Designing a minibinder against universal stress protein SAV1710

The target was universal stress protein SAV1710 from Burkholderiaceae: MLHRILIAVDGSHASRLATLQAIELAKLSHATIRAIYVADDSDTALGSAAIDQAGLVRSMTAYAHDVLETCERLCEAAGVNCSTELVARPVAKGRIAQTILAHAATWHADLIALGTHGRRGLARLVVGSVAQGVVSASTKPVLLVRSDEEDQV

The starting design was an 88-residue minibinder: PSEFEKAKRELEKKLAGVPGVTVRLLKPKHPDGPPALVSLPKEISPELWRRIVEAAIELFIRAAKKARKKKGENPDEEVGVTIILNFR

Predicted starting complex, target first:
């Protein structure tokens, strides 16, 4: 059933959990994983006012590579075939979800997996903005992963 | 009941012997139906939750295709179903 699982990662706790669950699913289904990091508008939003925009882009790129390298190591430790890609974009505000969907189509993914939210572990049942965009427009099955963390104050 | 409520019930039947698993339909975000929230205990075996996920995907794809057919839409194109795993 599942042969090609696309995961979209951003370094958040939720995306790390989604990565771990996608790896377990791939082990049992003998699927291949492709992990992509799509440049986030918020990663460059402060840079629009900064005097060193190239430095901010380099920092984002280094962070993205670190996130993807972690995914590669996790897949390798689990014996799962994995490829990674940093998807850099020019100015594409609000296009992260569309980029994920385009990659899923081009790579012929059978499943798209991602976390529901970023680092704010609020007790919400609703889906974050990127995940919402994917869910609302996908033509492939979407697996969202979260943990029911009770860290609200 | 909607095709998605029927799929939820069928999934619940398949899960009847599995303690700590719940299924809930969320507010629709997609024409191919609502997200299905499947809550699982943290200690669930990977083999068991894989079977749950595969069953959920299959049942909700089938429901989405039936719902398209009732609306006079093409049921044979890919459907955008959503499963949310929540590990308690």
């Amino acid at each position: 059933m599942l042969h090609r699982i696309l995961i979209a990662v951003d370094g958040s706790h939720a995306s790390r959990l989604a990565t771990l669950q996608a790896i377990e699913l791939a082990k049992l289904s003998h699927a291949t994983i492709r992990a992509i990091y799509v440049a986030d508008d918020s990663d460059t939003a402060l840079g629009s006012a900064a005097i060193d925009q190239a430095g901010l882009v380099r920092s984002m790129t280094a962070y993205a590579h670190d996130v993807l390298e972690t995914c590669e190591r996790l897949c390798e430790a689990a014996g799962v075939n994995c490829s990674t890609e940093l998807v850099a974009r020019p100015v594409a505000k609000g296009r992260i979800a569309q980029t994920i969907l385009a990659h899923a189509a081009t790579w012929h993914a059978d499943l798209i997996a991602l976390g529901t939210h970023g680092r704010r572990g609020l007790a919400r049942l609703v889906v974050g903005s990127v995940a919402q965009g994917v869910v609302s427009a996908s033509t492939k099955p979407v697996l969202l992963v979260r943990s029911d963390e009770e860290d609200q104050v | 009941p909607s095709e998605f409520e029927k799929a939820k019930r069928e999934l619940e039947k398949k899960l009847a012997g599995v303690p700590g698993v719940t299924v809930r339909l969320l507010k629709p975000k997609h024409p191919d139906g609502p997200p299905a929230l499947v809550s699982l205990p943290k200690e669930i075996s990977p083999e068991l939750w894989r079977r749950i996920v595969e069953a959920a995907i299959e049942l909700f794809i089938r429901a989405a295709k039936k719902a398209r057919k009732k609306k006079g839409e093409n049921p044979d194109e890919e459907v955008g179903v959503t499963i949310i795993l929540n590990f308690r």

All structures and effects on binding described here were predicted by computation, and none was measured in a laboratory.

In trial 1, Arg50Ala was predicted to boost binding greatly. Arg50, on the binder's second helix, had rested against target Leu25 and Leu28, whereas alanine met Glu24 and Leu28. Binder Pro46, Arg51 and Val53 gained contacts with target Glu24, Leu28 and Leu143, respectively, although a few others lapsed. Removing a long, charged side chain probably let the helix settle against these leucines. This variant became the working design.

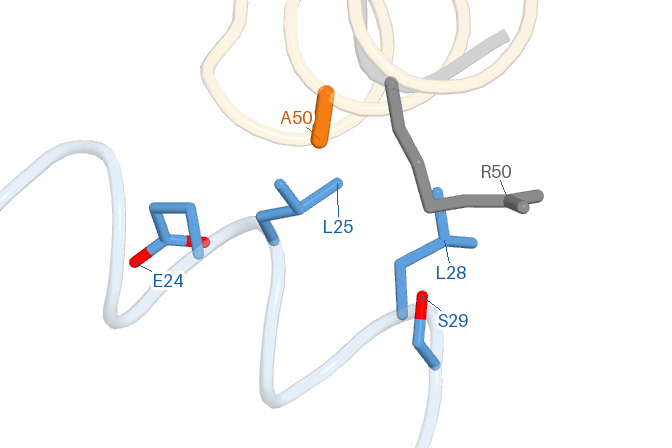
Arg50Ala, with the old side chain gray, the new one orange, and target Glu24, Leu25 and Leu28 blue. Dashes in these pictures mark polar contacts in a single prediction; the text counts only contacts that most of the models share.

Trial 2, Ile83Trp, sharply diminished predicted binding. Ile83, in the binder's third strand, had formed backbone hydrogen bonds with target Val142 and Leu144 while its side chain lay against Leu143. The mutant could not be placed reliably on the target, which suggested that an indole was too large for this site.

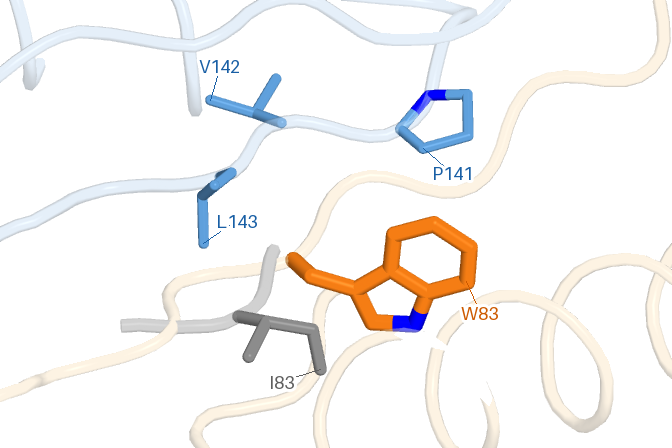
Ile83Trp beside target Pro141, Val142 and Leu143.

Asn86Asp, in trial 3, was predicted to diminish binding greatly. This third-strand asparagine had hydrogen bonded to target Arg146 and Asp148. Aspartate made a salt bridge with Arg146 but lost the bond to Asp148, and binder Phe87 lost a backbone hydrogen bond to target Ser147. Replacing a hydrogen bond donor with a negative charge near Asp148 may have cost more than the salt bridge returned.

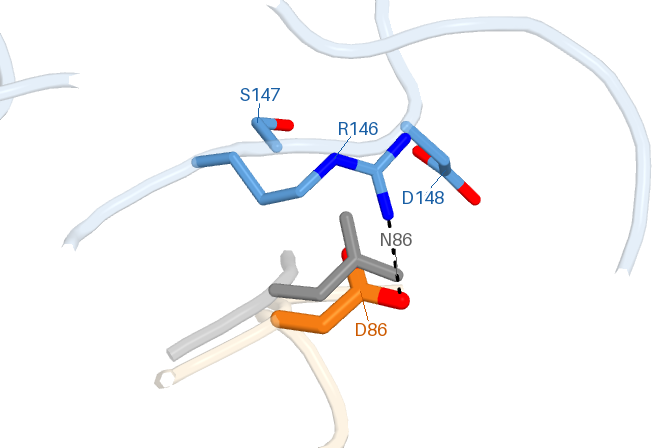
Asn86Asp with target Arg146, Ser147 and Asp148.

Trial 4 combined His30Trp, Val53Tyr and Asn86Arg, and predicted binding fell steeply. The binder's loop residue His30 had touched target Ser136 and hydrogen bonded to the backbone of Ser138, while Val53 had met target Leu143 and Asn86 had held target Arg146 and Asp148. All three replacements added bulk, but no dependable complex emerged to show which mattered.

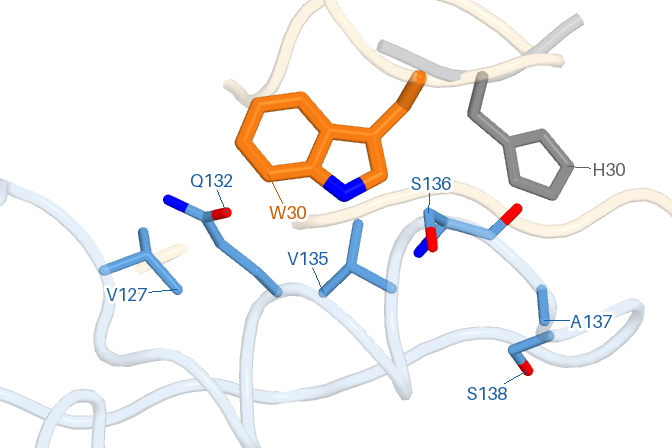
His30Trp near target Val135, Ser136 and Ser138.

In trial 5, Gly80Glu, Thr82Ile and Ile83Val together were predicted to diminish binding severely. Binder Gly80 had skimmed the target's Ser138 to Lys140 loop, Thr82 had met target Val135 and Leu144, and Ile83 had covered target Leu143. The variant's position on the target was uncertain, perhaps because the mutations disturbed the start of the paired strand.

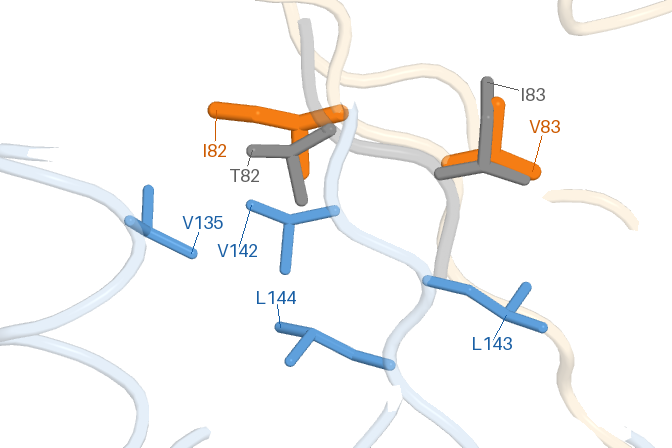
Ile83Val and Thr82Ile with target Val135, Val142, Leu143 and Leu144.

Trial 6 made Pro46Asn, which greatly diminished modelled binding. Both residues touched target Glu24 from the second helix, and the only contact lost was between binder Arg51 and target Leu28. The contacts hardly explained so large an effect, though proline's rigidity may have helped position the helix.

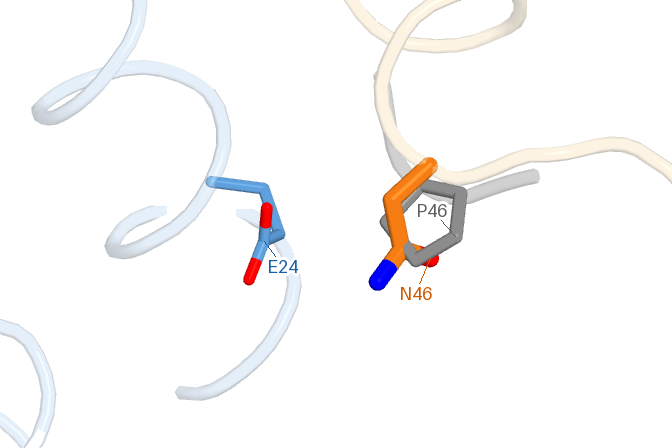
Pro46Asn next to target Glu24.

With Val81Gly in trial 7, predicted binding dropped sharply. Glycine kept the backbone hydrogen bond to target Val142 but gave up valine's contact with Pro141, and binder Val79 lost its backbone bond to target Thr139. The valine probably both covered the proline ring and steadied the loop leading into the third strand.

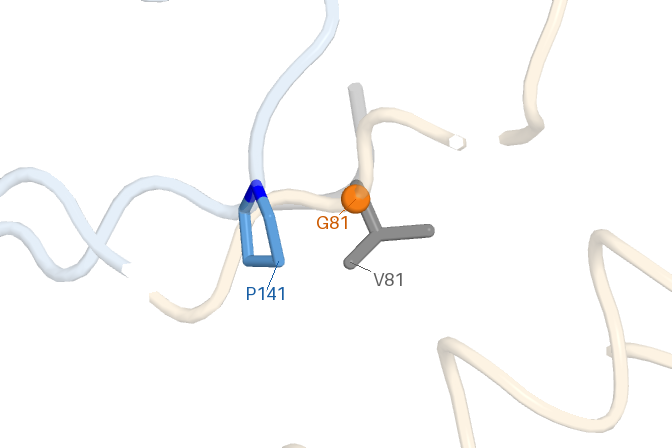
Val81Gly beside target Pro141.

Trial 8, Ile83Ala, was predicted to diminish binding greatly. Alanine only grazed target Val142 and Leu143, without the backbone bonds and close fit of isoleucine, and contacts along the binder's second helix shifted. Taken with the tryptophan result, this suggested that position 83 needed a hydrophobic side chain of intermediate size.

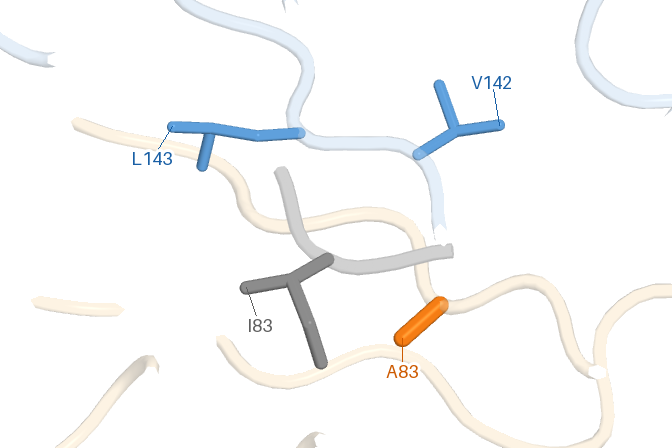
Ile83Ala with target Val142 and Leu143.

In trial 9, Glu54Met was predicted to boost binding. On the second helix, glutamate had touched target Leu28 and hydrogen bonded to Ser29. Methionine gave up that bond and lay among target Leu2, Leu25 and Leu28, where a flexible, nonpolar chain was presumably better suited than a carboxylate. The mutation joined Arg50Ala in the working design.

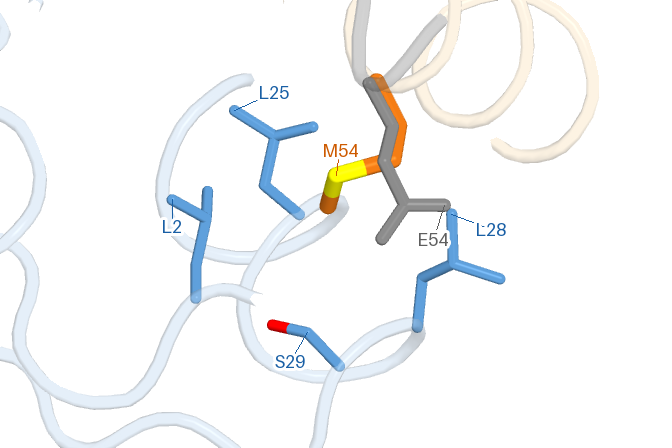
Glu54Met among target Leu2, Leu25, Leu28 and Ser29.

Trial 10 brought Lys29Ile, Ala50Gln and Ile61Val, and a large loss of predicted binding. In the binder's loop, Ile29 gained a contact with target Val135. On the second helix, Gln50 still met target Glu24 and Leu25, but the shorter Val61 scarcely reached target Pro141, and binder Arg51 and Met54 both left target Leu28. The helix may have been unseated, though no single mutation could be blamed.

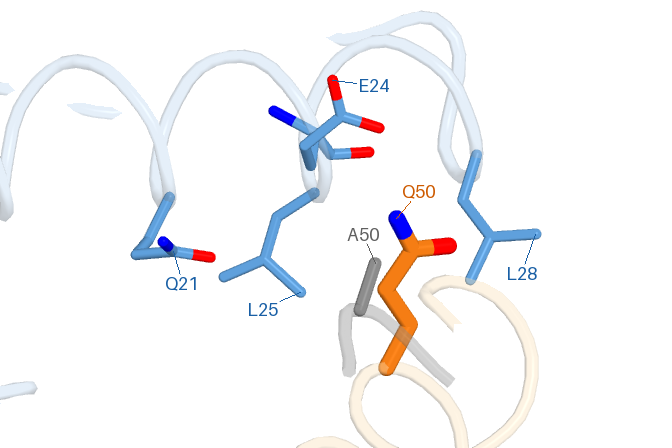
Ala50Gln facing target Gln21, Glu24, Leu25 and Leu28.

Gly80Tyr, in trial 11, was predicted to diminish binding severely. The glycine had made only glancing contact with the target loop from Ser138 to Pro141, and with tyrosine no convincing bound arrangement was found. There may have been no room for a ring, or the binder's loop may have needed glycine's backbone freedom.

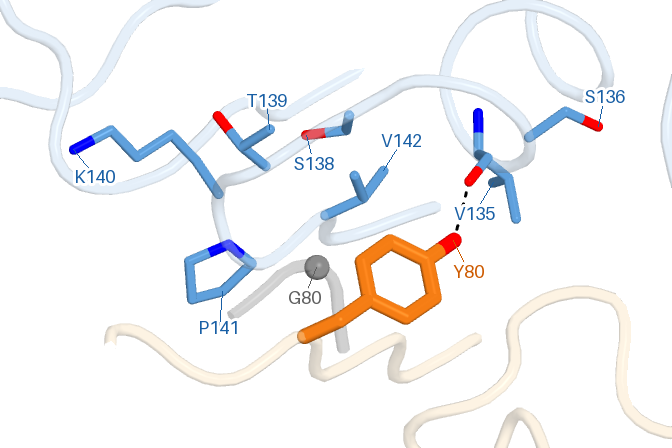
Gly80Tyr alongside target Ser138, Thr139, Lys140 and Pro141.

Trial 12, Glu78Pro, left predicted binding essentially unchanged. This loop glutamate had formed a salt bridge with target Lys140 while sitting near the like charge of Asp110, whereas proline merely brushed Thr139. Losing an attraction and a repulsion together may have evened out. The working design kept Glu78.

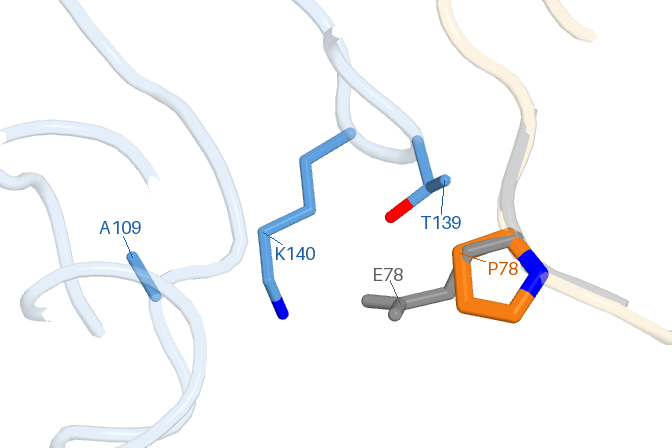
Glu78Pro near target Ala109, Thr139 and Lys140.

In trial 13, His30Leu, Ala50Glu and Val81Trp greatly diminished computed binding. No trustworthy complex resulted, so the cause remained open. Leucine could not supply histidine's side-chain hydrogen bond to target Ser138, glutamate risked repulsion from target Glu24, and tryptophan may have crowded target Pro141.

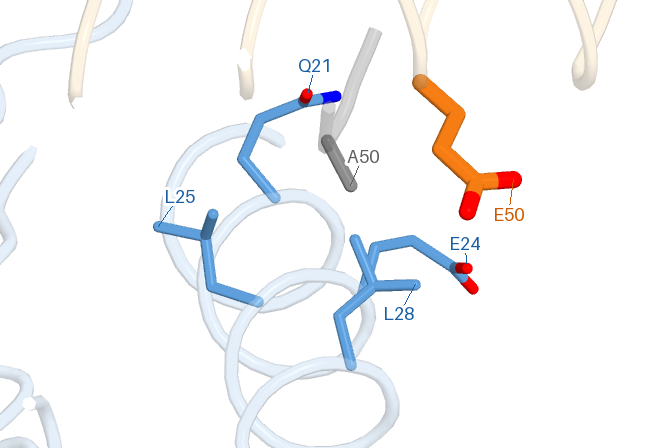
Ala50Glu with target Gln21, Glu24, Leu25 and Leu28.

Trial 14 combined Lys42Asn, Met54Trp and Leu85Tyr, which were predicted to diminish binding greatly. Binder position 42 lost its faint touch on target Ser147. Trp54 met target Met1 and Leu2 but left Leu25 and Leu28. Tyr85 preserved the strand's backbone bonds, yet binder Phe87 no longer rested on target Val145 and Ser147. The larger rings may have displaced useful contacts on both helix and strand.

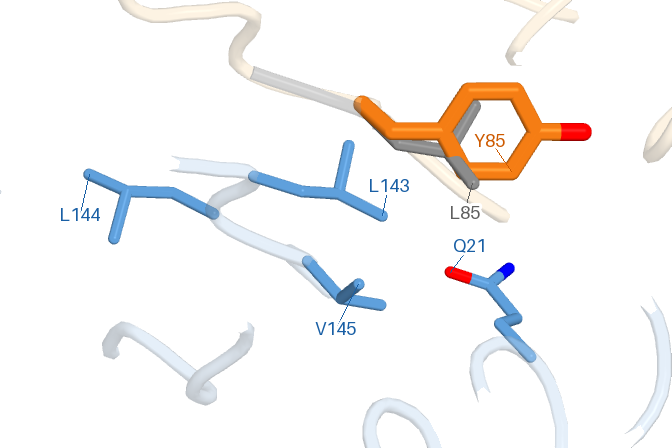
Leu85Tyr beside target Gln21, Leu143, Leu144 and Val145.

Lys42Ser, Met54Tyr and Val79Lys, in trial 15, sharply diminished predicted binding. Ser42 had no lasting target contact, and Tyr54 reached target Met1 and Ser29 at the expense of Leu25. Lys79 lost the backbone bond to target Thr139, and target Ser138 bonded to binder Gly80 instead of His30. Either the rearranged loops or the altered helix contacts could have been responsible.

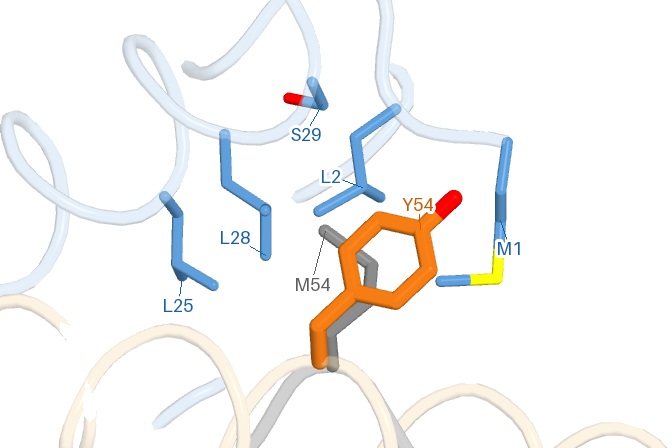
Met54Tyr among target Met1, Leu2, Leu25, Leu28 and Ser29.

In trial 16, Ala50Leu, Glu78Lys and Phe87Trp were predicted to diminish binding. Lys78 formed a salt bridge with target Asp110 in place of the one to Lys140, and Trp87 hydrogen bonded to target Gln21 but left Val145. Leu50 kept alanine's partners, yet binder Pro46, Arg51 and Val53 lost the very contacts gained in trial 1. That hinted again at a preference for a small residue at 50, without isolating it.

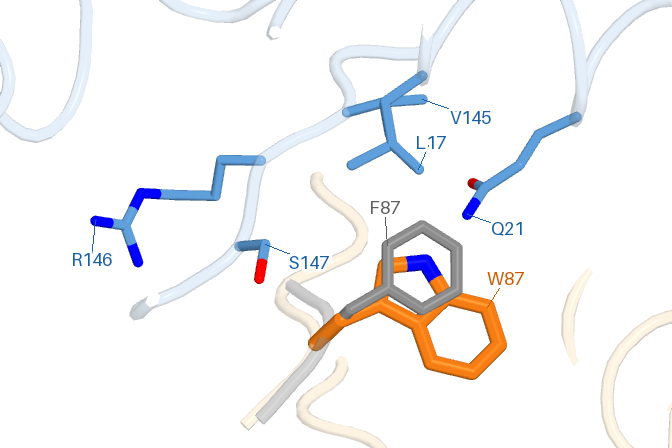
Phe87Trp with target Leu17, Gln21, Val145 and Ser147.

Trial 17 made Val81Tyr, Asn86Val and Phe87Gln, and modelled binding fell steeply. Tyr81 stayed on target Pro141 without the backbone bond to Val142, and Val86 touched target Arg146 without hydrogen bonding to it. Gln87 lost phenylalanine's backbone bonds and its contact with target Val145. The strand pairing appeared to have frayed at both ends.

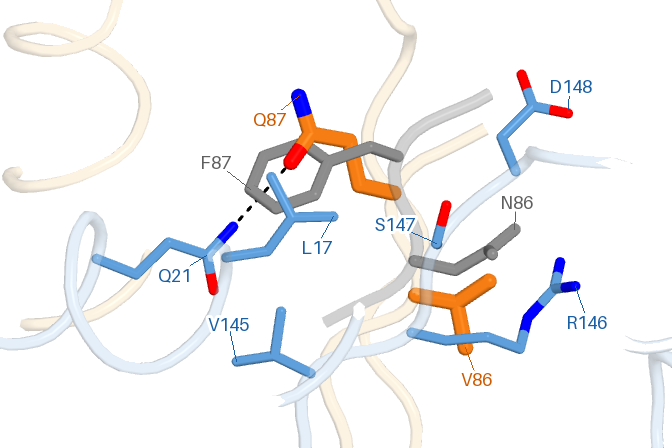
Phe87Gln and Asn86Val near target Val145, Arg146, Ser147 and Asp148.

In trial 18, Trp49Ala, Val53Ala and Leu85Ile were predicted to boost binding. Binder position 49 only brushed target Gln21 before and after, and Ala53 drew back from target Leu25 and Leu143. Ile85 kept the backbone bonds to target Leu144 and Arg146 while ceding its contact with target Gln21 to binder Phe87, and binder Met54 lost target Leu28. The contacts did not readily explain the gain, though alanine generally suits helices and isoleucine suits strands. All three entered the working design, their separate contributions unknown.

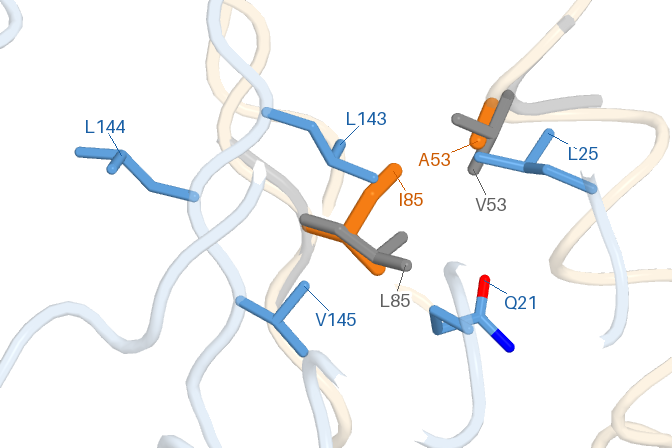
Leu85Ile and Val53Ala with target Gln21, Leu25, Leu143 and Leu144.

The best design thus carried Trp49Ala, Arg50Ala, Val53Ala, Glu54Met and Leu85Ile. Its complex was modelled with confidence, and it was predicted to bind far better than the starting design.

Its sequence was: PSEFEKAKRELEKKLAGVPGVTVRLLKPKHPDGPPALVSLPKEISPELAARIAMAAIELFIRAAKKARKKKGENPDEEVGVTIIINFR

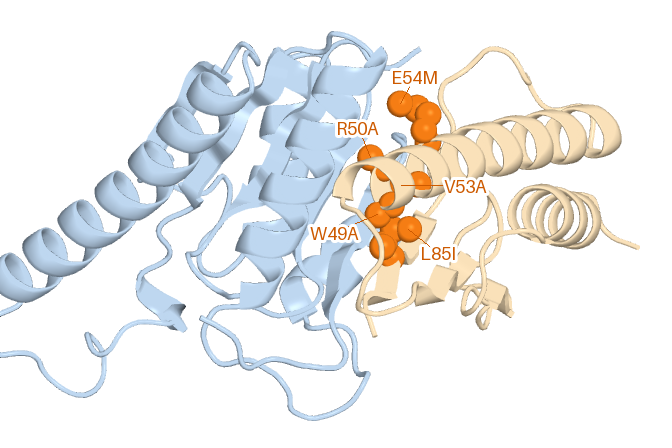
The final complex, with the target pale blue, the binder pale orange, and side chains that differ from the start as orange spheres.

Overall, the predictions favored a binder whose residues 81 to 87 paired backbone to backbone with target Val142 to Asp148. Along that stretch they preferred valine at 81 over target Pro141, isoleucine at 83 against target Leu143, a neutral amide at 86 for target Arg146 and Asp148, and, less certainly, phenylalanine at 87 on target Val145. On the second helix they favored a small residue at 50 and a flexible hydrophobic one at 54, facing the target's leucines, with Pro46 retained. In the binder's loops, Gly80 and probably His30 were best kept, while the Glu78 salt bridge seemed dispensable. They argued against charged side chains at 50 and 54, an acid at 86, large rings at 80 and 83, and stripping away the hydrophobic side chains at 81 and 83.